User: The target is an Arm DNA-binding domain-containing protein from Enterobacterales, possibly just one domain of it, and the binder is an antibody Fv.

Target: MKLNARQVETAKPKDKPYKLADGGGMYLEVFPNGTKSWRMKYRIAGKEKRVVFGVYPTITLADARSKRDDAKKLLVNGVDPSAFKGNDSNL

Starting design: VH: QVQLQQWGAGLLKPSETLSLTCAVYGGSSSRYVLSWIRQPPGKGLEWIGEIDYSGSTDYNPSLKSRVTISVDTSKNQFSLKLSSVTAADTAVYYCARLELGGPRFEEINWGQGTLVTVSS VL: DVVMTQSPLSLPVTPGEPASISCRSSQSLEEYQPPAILDWYLQKPGQSPQLLIYLVDNRASGVPDRFSGSGSGTDFTLKISRVEAEDVGVYYCMQDYHGQETFGQGTKVEIK

Modelled complex:
């Protein structure tokens, strides 16, 4: 199910971390301290892995979707998105 | 205080493109949602679509093929285009701005409304 | 496709009496991930709509405490504990699911 900006902003912390899916394996994880972290669950070489895209609101919903799409392009080419910590504009 | 003022042509012929502009004065937060809503005379409210501060858009599925919402951040303005109008598109059109961050969280401000009449 | 159905569509009231407006969604708003947002608006005669209640039960700034919202799942209610003459107008519920906002048909509240 697709998120919108209001849903991302209004998500309140609970006593345990929880996840709000945006599709394509990407989700917002909301932590008890109020941190909202963009993450993507994916598979590569038969293994399930996760990558962190950053923290809302510094990384917006639109930014996170762009990072998801870039990660999917890497996966199509057999490249692990988590191997690229930080910014790599050559890809 | 946030204020919205809207303008555009109020009388159209069938098949023309409806074009309305809304200016935002006095806001404030860098996080917001800008929306268009319409109301046929004597009837209820219908959401047309929205654009958020990051540029992401969502449209009413029944209108999506004909709707474009865009923003000009340098002028603090956003616009609605609705193509291929018919008499069914006759309505009062409203712009609205929802505050997402800051002390005015969930505050929403509406434009004054613009009656658009599509001739038969 | 979430359809919001309001009841009643017309509500004549006497000042000082309570009023209650029902809003039912065609799908449970709590079954979604994330949960859908449910708001109430008032449109006074000749005015643009104004927000009364957001996120089911939160009063918007400046809204008197005689207004309250409640509900869950498919059933939501707006209550006015004591109606005043200034409360006349059309009340709308609205859901915000996945950026697809849907309004109820409206409930016209007017003085008898």

How does it sit?

Reply: All structures and binding outcomes here are computational predictions, not measured results. Numbering runs sequentially along each chain.

The Fv surrounds the target's N-terminal helix, where Arg6 forms salt bridges with heavy Glu106, light Asp39 and light Asp96, and lies against heavy Leu98 and Leu100. Light CDR1 and CDR3 cover target Met1. Heavy Arg31 pairs with target Glu9, while heavy CDR2 reaches target Tyr56, Thr60 and Arg65.

User: What happens with heavy Val33→Ala and light Tyr32→His?

Reply: That variant scores below the starting design, which remains the incumbent. Heavy Val33 grazes target Ala5, and light Tyr32 rests on target Met1. Smaller side chains may cover these nonpolar groups less well, but the variant has no reliable pose to check.

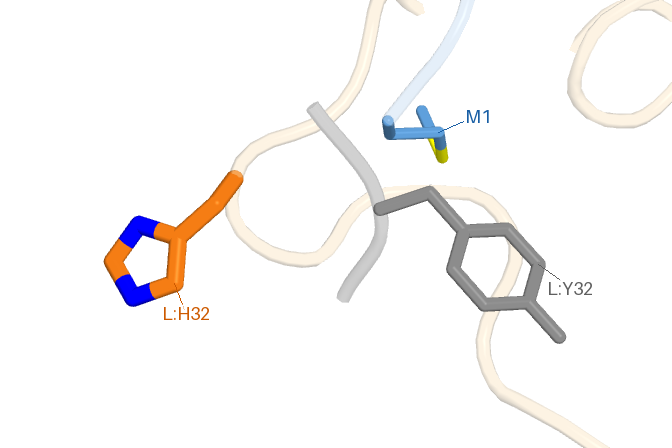
Light Tyr32→His near target Met1, overlaid on the earlier pose, with the old side chain gray, the new one orange and target residues blue. Here and below, any dashes link polar atoms that lie close in one sampled model; some don't hold up in repeat predictions, and the text doesn't count them.

User: And heavy Glu99→Ser with light Pro34→Gln?

Reply: By the model, this one is more likely to bind, and it becomes the incumbent. Heavy position 99 makes no lasting contact either way. Light Gln34 keeps proline's contact with target Leu20 but gives up Leu3 and Gln7, and light Asp96 loses its salt bridge. Meanwhile, heavy Arg31 gains a hydrogen bond to target Tyr56, and the heavy Gly101 backbone gains one to target Glu9. The benefit may therefore be indirect, through the loops resettling.

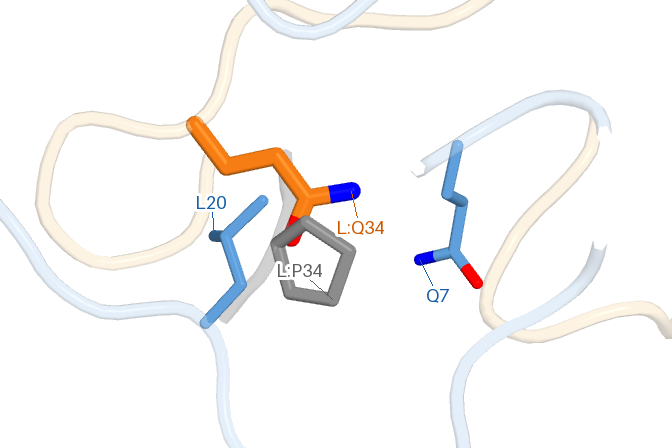
Light Pro34→Gln near target Gln7 and Leu20, with the old binder overlaid on the new pose.

User: What about heavy Tyr53→Ser and Leu98→Ile?

Reply: The pair scores far below the incumbent. Heavy Tyr53 lies against target Thr60, and heavy Leu98 against target Arg6. Serine removes the ring and isoleucine branches closer to the backbone, so either could spoil the fit. No dependable pose emerges.

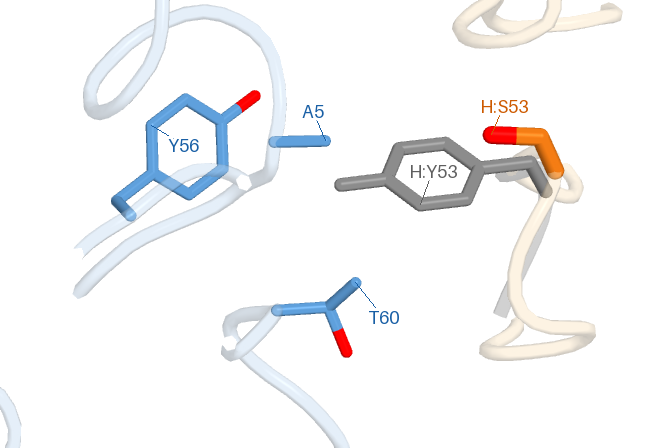
Heavy Tyr53→Ser with target Ala5, Tyr56 and Thr60.

User: How do heavy Phe105→Asn and Ile108→Met fare with light Gln33→His and Ile37→Leu?

Reply: They score below the incumbent. Light His33 keeps the contact with target Tyr18 and adds packing and a backbone hydrogen bond at target Lys14, while light Asp96 regains its bridge. However, heavy Asn105 loses phenylalanine's packing on target Glu9 and Thr10, light Leu37 keeps target Gln7 but drops Arg6, and heavy Arg31 loses its bond to target Tyr56. Heavy position 108 stays out of contact. The losses along the helix may outweigh the gains.

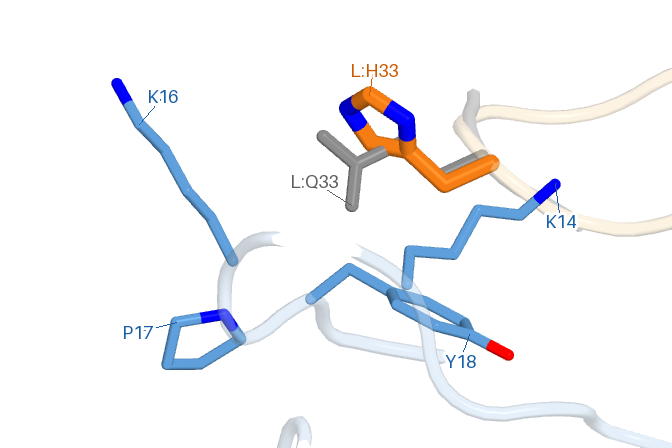
Light Gln33→His with target Lys14, Lys16, Pro17 and Tyr18.

User: Suppose we take heavy Glu106→Ser and light Asp39→Asn.

Reply: Binding becomes much less likely, by the model. Both acids pair with target Arg6, and both replacements are neutral. With no trustworthy pose left, the natural inference is that this arginine needs negative charge around it.

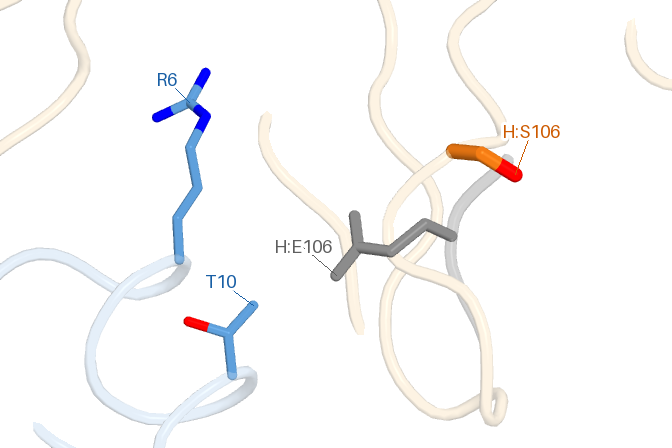
Heavy Glu106→Ser with target Arg6 and Thr10.

User: What do light Gln33→Asn, Gln34→Arg, Pro35→Thr and Ile37→Leu do?

Reply: This variant scores above the incumbent and replaces it. Light Asn33 stays on target Tyr18 and hydrogen-bonds to the Lys19 backbone. Light Arg34 trades target Leu20 for Met1, Leu3 and Gln7, and bonds to the Lys2 and Ala21 backbones, which suits a long side chain tipped with hydrogen-bond donors.

Light Thr35 adds a backbone bond to target Gln7, where proline had no steady contact, and light Leu37 extends the packing to target Thr10. Light Asp96 recovers its bridge, though heavy Arg31 loses its bond to target Tyr56. The four swaps share the credit.

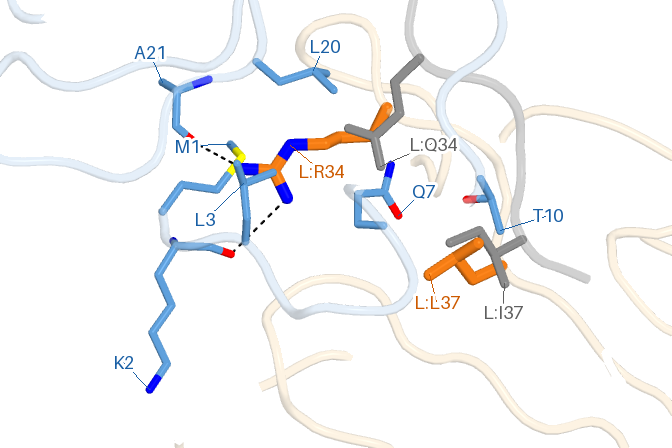
Light Gln34→Arg and Ile37→Leu with target Met1, Lys2, Leu3, Gln7, Thr10, Leu20 and Ala21.

User: How about heavy Leu98→Phe with light Glu31→Ile?

Reply: It scores far below the incumbent, and the model cannot settle on a pose. Light Glu31 has no stable contact to lose, whereas heavy Leu98 sits against target Arg6. A bulky ring might crowd that site.

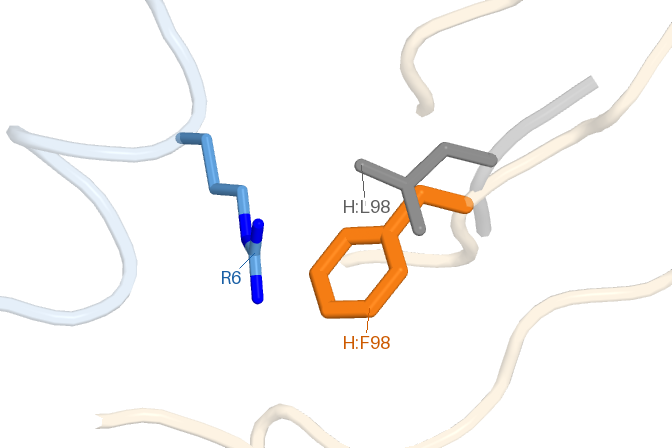
Heavy Leu98→Phe beside target Arg6.

User: And heavy Leu98→Phe with light Arg34→Met?

Reply: By the model, this is much less likely to bind. Heavy Phe98 still touches target Arg6. Light Met34 retains target Leu3 and Gln7 but loses Met1 and both backbone bonds, since its side chain has no donors. Either swap could be responsible.

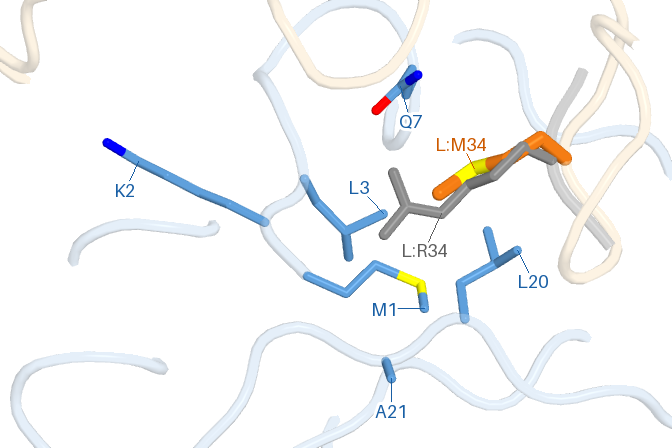
Light Arg34→Met with target Met1, Lys2, Leu3, Gln7, Leu20 and Ala21.

User: What comes of heavy Tyr53→Asp and light Asp96→Arg?

Reply: A score far below the incumbent's, with no credible pose. Heavy Tyr53 hydrogen-bonds to target Tyr56 and rests on Thr60, while light Asp96 engages target Asn4 and Arg6. The short aspartate probably cannot stand in for the ring, and the new arginine would face a like charge.

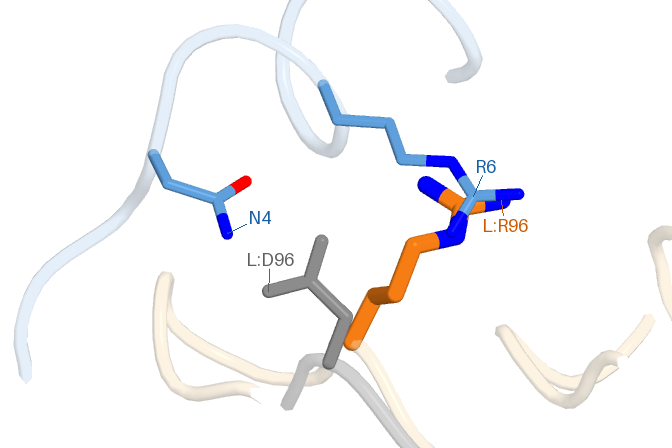
Light Asp96→Arg near target Asn4 and Arg6, overlaid on the earlier pose.

User: What of light Tyr54→Ile and Asp96→Tyr?

Reply: These score far below the incumbent. Light framework position 54 only brushes target Arg6 either way. Light Tyr96 lies against that arginine but loses the salt bridge and the bond to target Asn4. Light Arg34 and Leu37 also shed helix contacts. Packing seems a poor substitute for charge here.

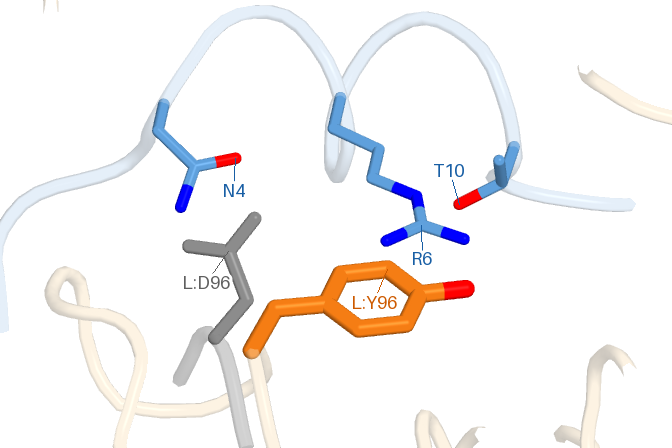
Light Asp96→Tyr with target Asn4, Arg6 and Thr10.

User: And light Asn33→Gly with Thr35→Pro?

Reply: The model makes this much less likely to bind. Light Gly33 loses the bond to target Lys19 and only skims Tyr18. Light Pro35, which has no backbone NH, touches target Thr10 but loses the bond to Gln7. Light Arg34 and Leu37 each drop a contact, and new backbone bonds from light Asp96 and Tyr97 apparently do not compensate.

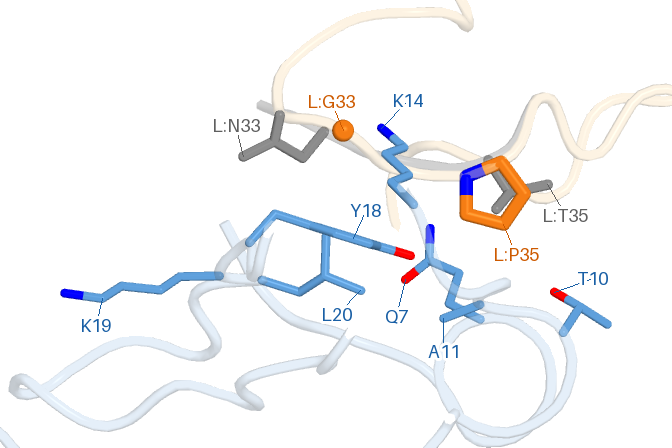
Light Asn33→Gly and Thr35→Pro with target Gln7, Thr10, Lys14, Tyr18, Lys19 and Leu20.

User: How does heavy Ser56→Ile do with light Tyr97→Met?

Reply: It scores above the incumbent and takes its place. Heavy Ile56 exchanges serine's hydrogen bond to target Arg65 for packing on Leu61 and Ala62, a nonpolar patch that suits it. Light Met97 leaves target Met1 and just grazes Gln7. Light Asp96 adds a backbone bond to target Asn4, and light Leu37 loses target Thr10. The new hydrophobic contact is a plausible cause, though it is not isolated.

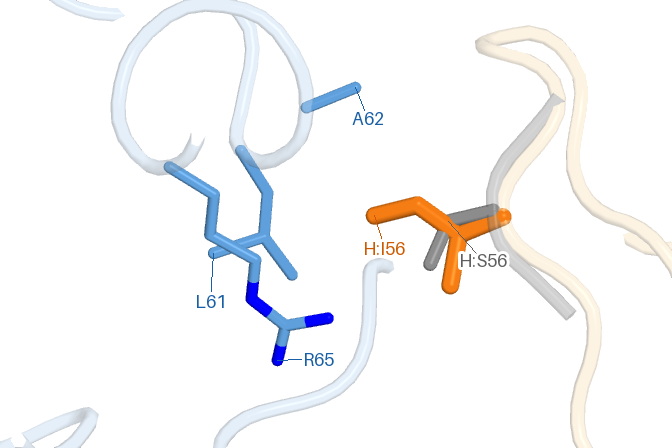
Heavy Ser56→Ile with target Leu61, Ala62 and Arg65.

User: What about heavy Tyr53→His and light Glu31→Ile?

Reply: Together they score below the incumbent. Light Ile31 makes fuller contact with target Met1 than glutamate does, but heavy His53 loses the hydrogen bond to target Tyr56, perhaps because it is too short.

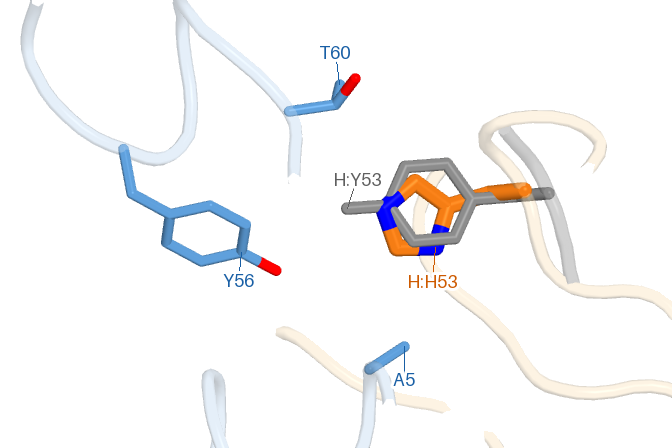
Heavy Tyr53→His with target Ala5, Tyr56 and Thr60.

User: Take heavy Leu98→Ile and Pro103→Gly, plus light Arg34→Tyr and Asp96→Glu.

Reply: Binding is less likely, by the model. Heavy Ile98 eases away from target Arg6, and heavy position 103 still only brushes target Lys12. Light Tyr34 keeps target Leu3 and the Ala21 bond and adds Leu20, but loses Met1 and Gln7. Light Glu96 preserves the salt bridge and one bond to target Asn4, losing the backbone one. Several small losses may add up.

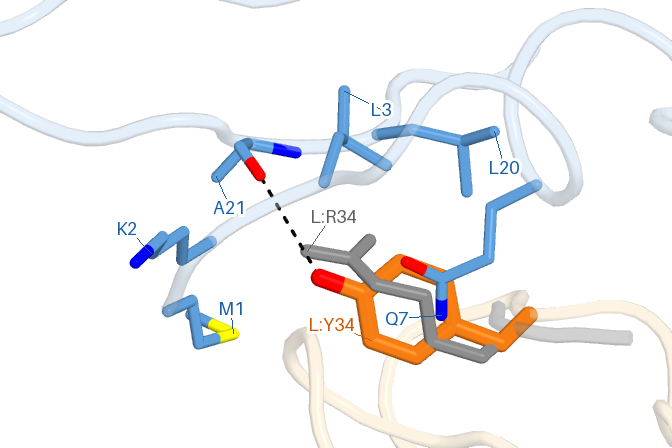
Light Arg34→Tyr with target Met1, Lys2, Leu3, Gln7, Leu20 and Ala21.

User: And heavy Tyr53→His with Leu98→Phe?

Reply: That combination scores far below the incumbent. Heavy His53 again misses the bond to target Tyr56, while heavy Phe98 stays against target Arg6 and light Leu37 regains target Thr10. The contacts hardly explain so large a drop, but Phe98 has now fared badly with three different partners, suggesting a poor fit.

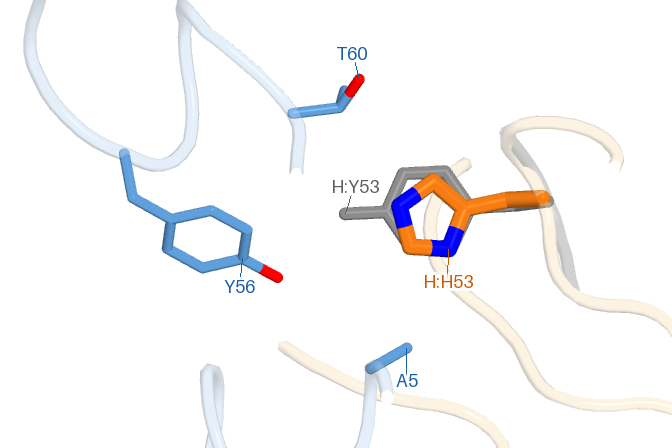
Heavy Tyr53→His with target Ala5, Tyr56 and Thr60.

User: What happens with heavy Tyr53→Phe and light Asp39→Pro?

Reply: By the model, the variant is much less likely to bind, and its pose is unresolved. Heavy Phe53 lacks the hydroxyl available for bonding to target Tyr56. Light Pro39 removes a charge partner of target Arg6 and may also distort the backbone.

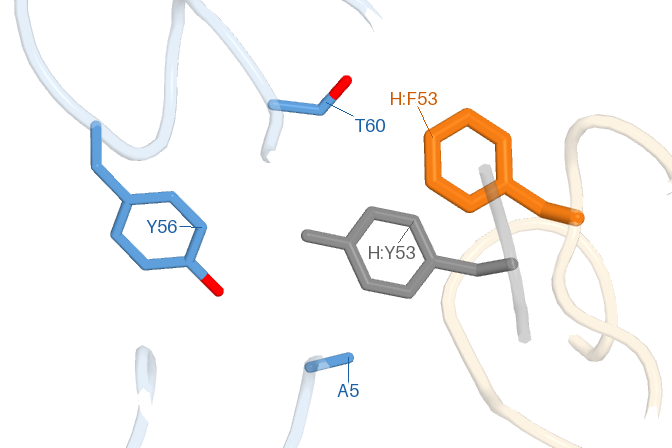
Heavy Tyr53→Phe near target Ala5, Tyr56 and Thr60, overlaid on the earlier pose.

User: Which design comes out best overall?

Reply: The incumbent, with heavy Ser56→Ile and Glu99→Ser, and light Gln33→Asn, Pro34→Arg, Pro35→Thr, Ile37→Leu and Tyr97→Met. It scores far above the start, with a confidently predicted interface.

Final design: VH: QVQLQQWGAGLLKPSETLSLTCAVYGGSSSRYVLSWIRQPPGKGLEWIGEIDYSGITDYNPSLKSRVTISVDTSKNQFSLKLSSVTAADTAVYYCARLSLGGPRFEEINWGQGTLVTVSS VL: DVVMTQSPLSLPVTPGEPASISCRSSQSLEEYNRTALLDWYLQKPGQSPQLLIYLVDNRASGVPDRFSGSGSGTDFTLKISRVEAEDVGVYYCMQDMHGQETFGQGTKVEIK

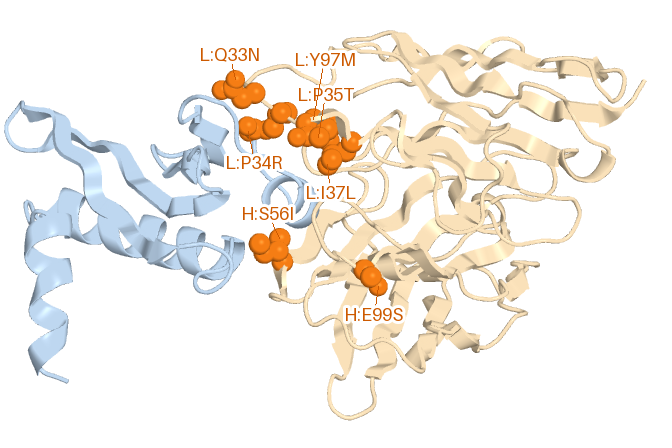
The final complex, with the target pale blue, the binder pale orange and side chains changed from the start as orange spheres.

User: So what does this target want from a binder?

Reply: The predictions favor surrounding target Arg6 with acids, at heavy Glu106 and light Asp39 and Asp96, backed by leucines at heavy 98 and 100. They favor a light CDR1 that hydrogen-bonds to the target: Asn33 to the Lys19 backbone, Arg34 to the Met1 and Ala21 backbones, and Thr35 to Gln7. On the heavy side, they favor Arg31 opposite target Glu9, Tyr53 bonding to target Tyr56, and a nonpolar residue at 56 against target Leu61 and Ala62.

They argue against neutralizing or reversing those acids, putting phenylalanine or isoleucine at heavy 98, replacing heavy Tyr53, or stripping light CDR1 of its hydrogen bonds. Since every variant combines swaps, each single-position preference remains an inference.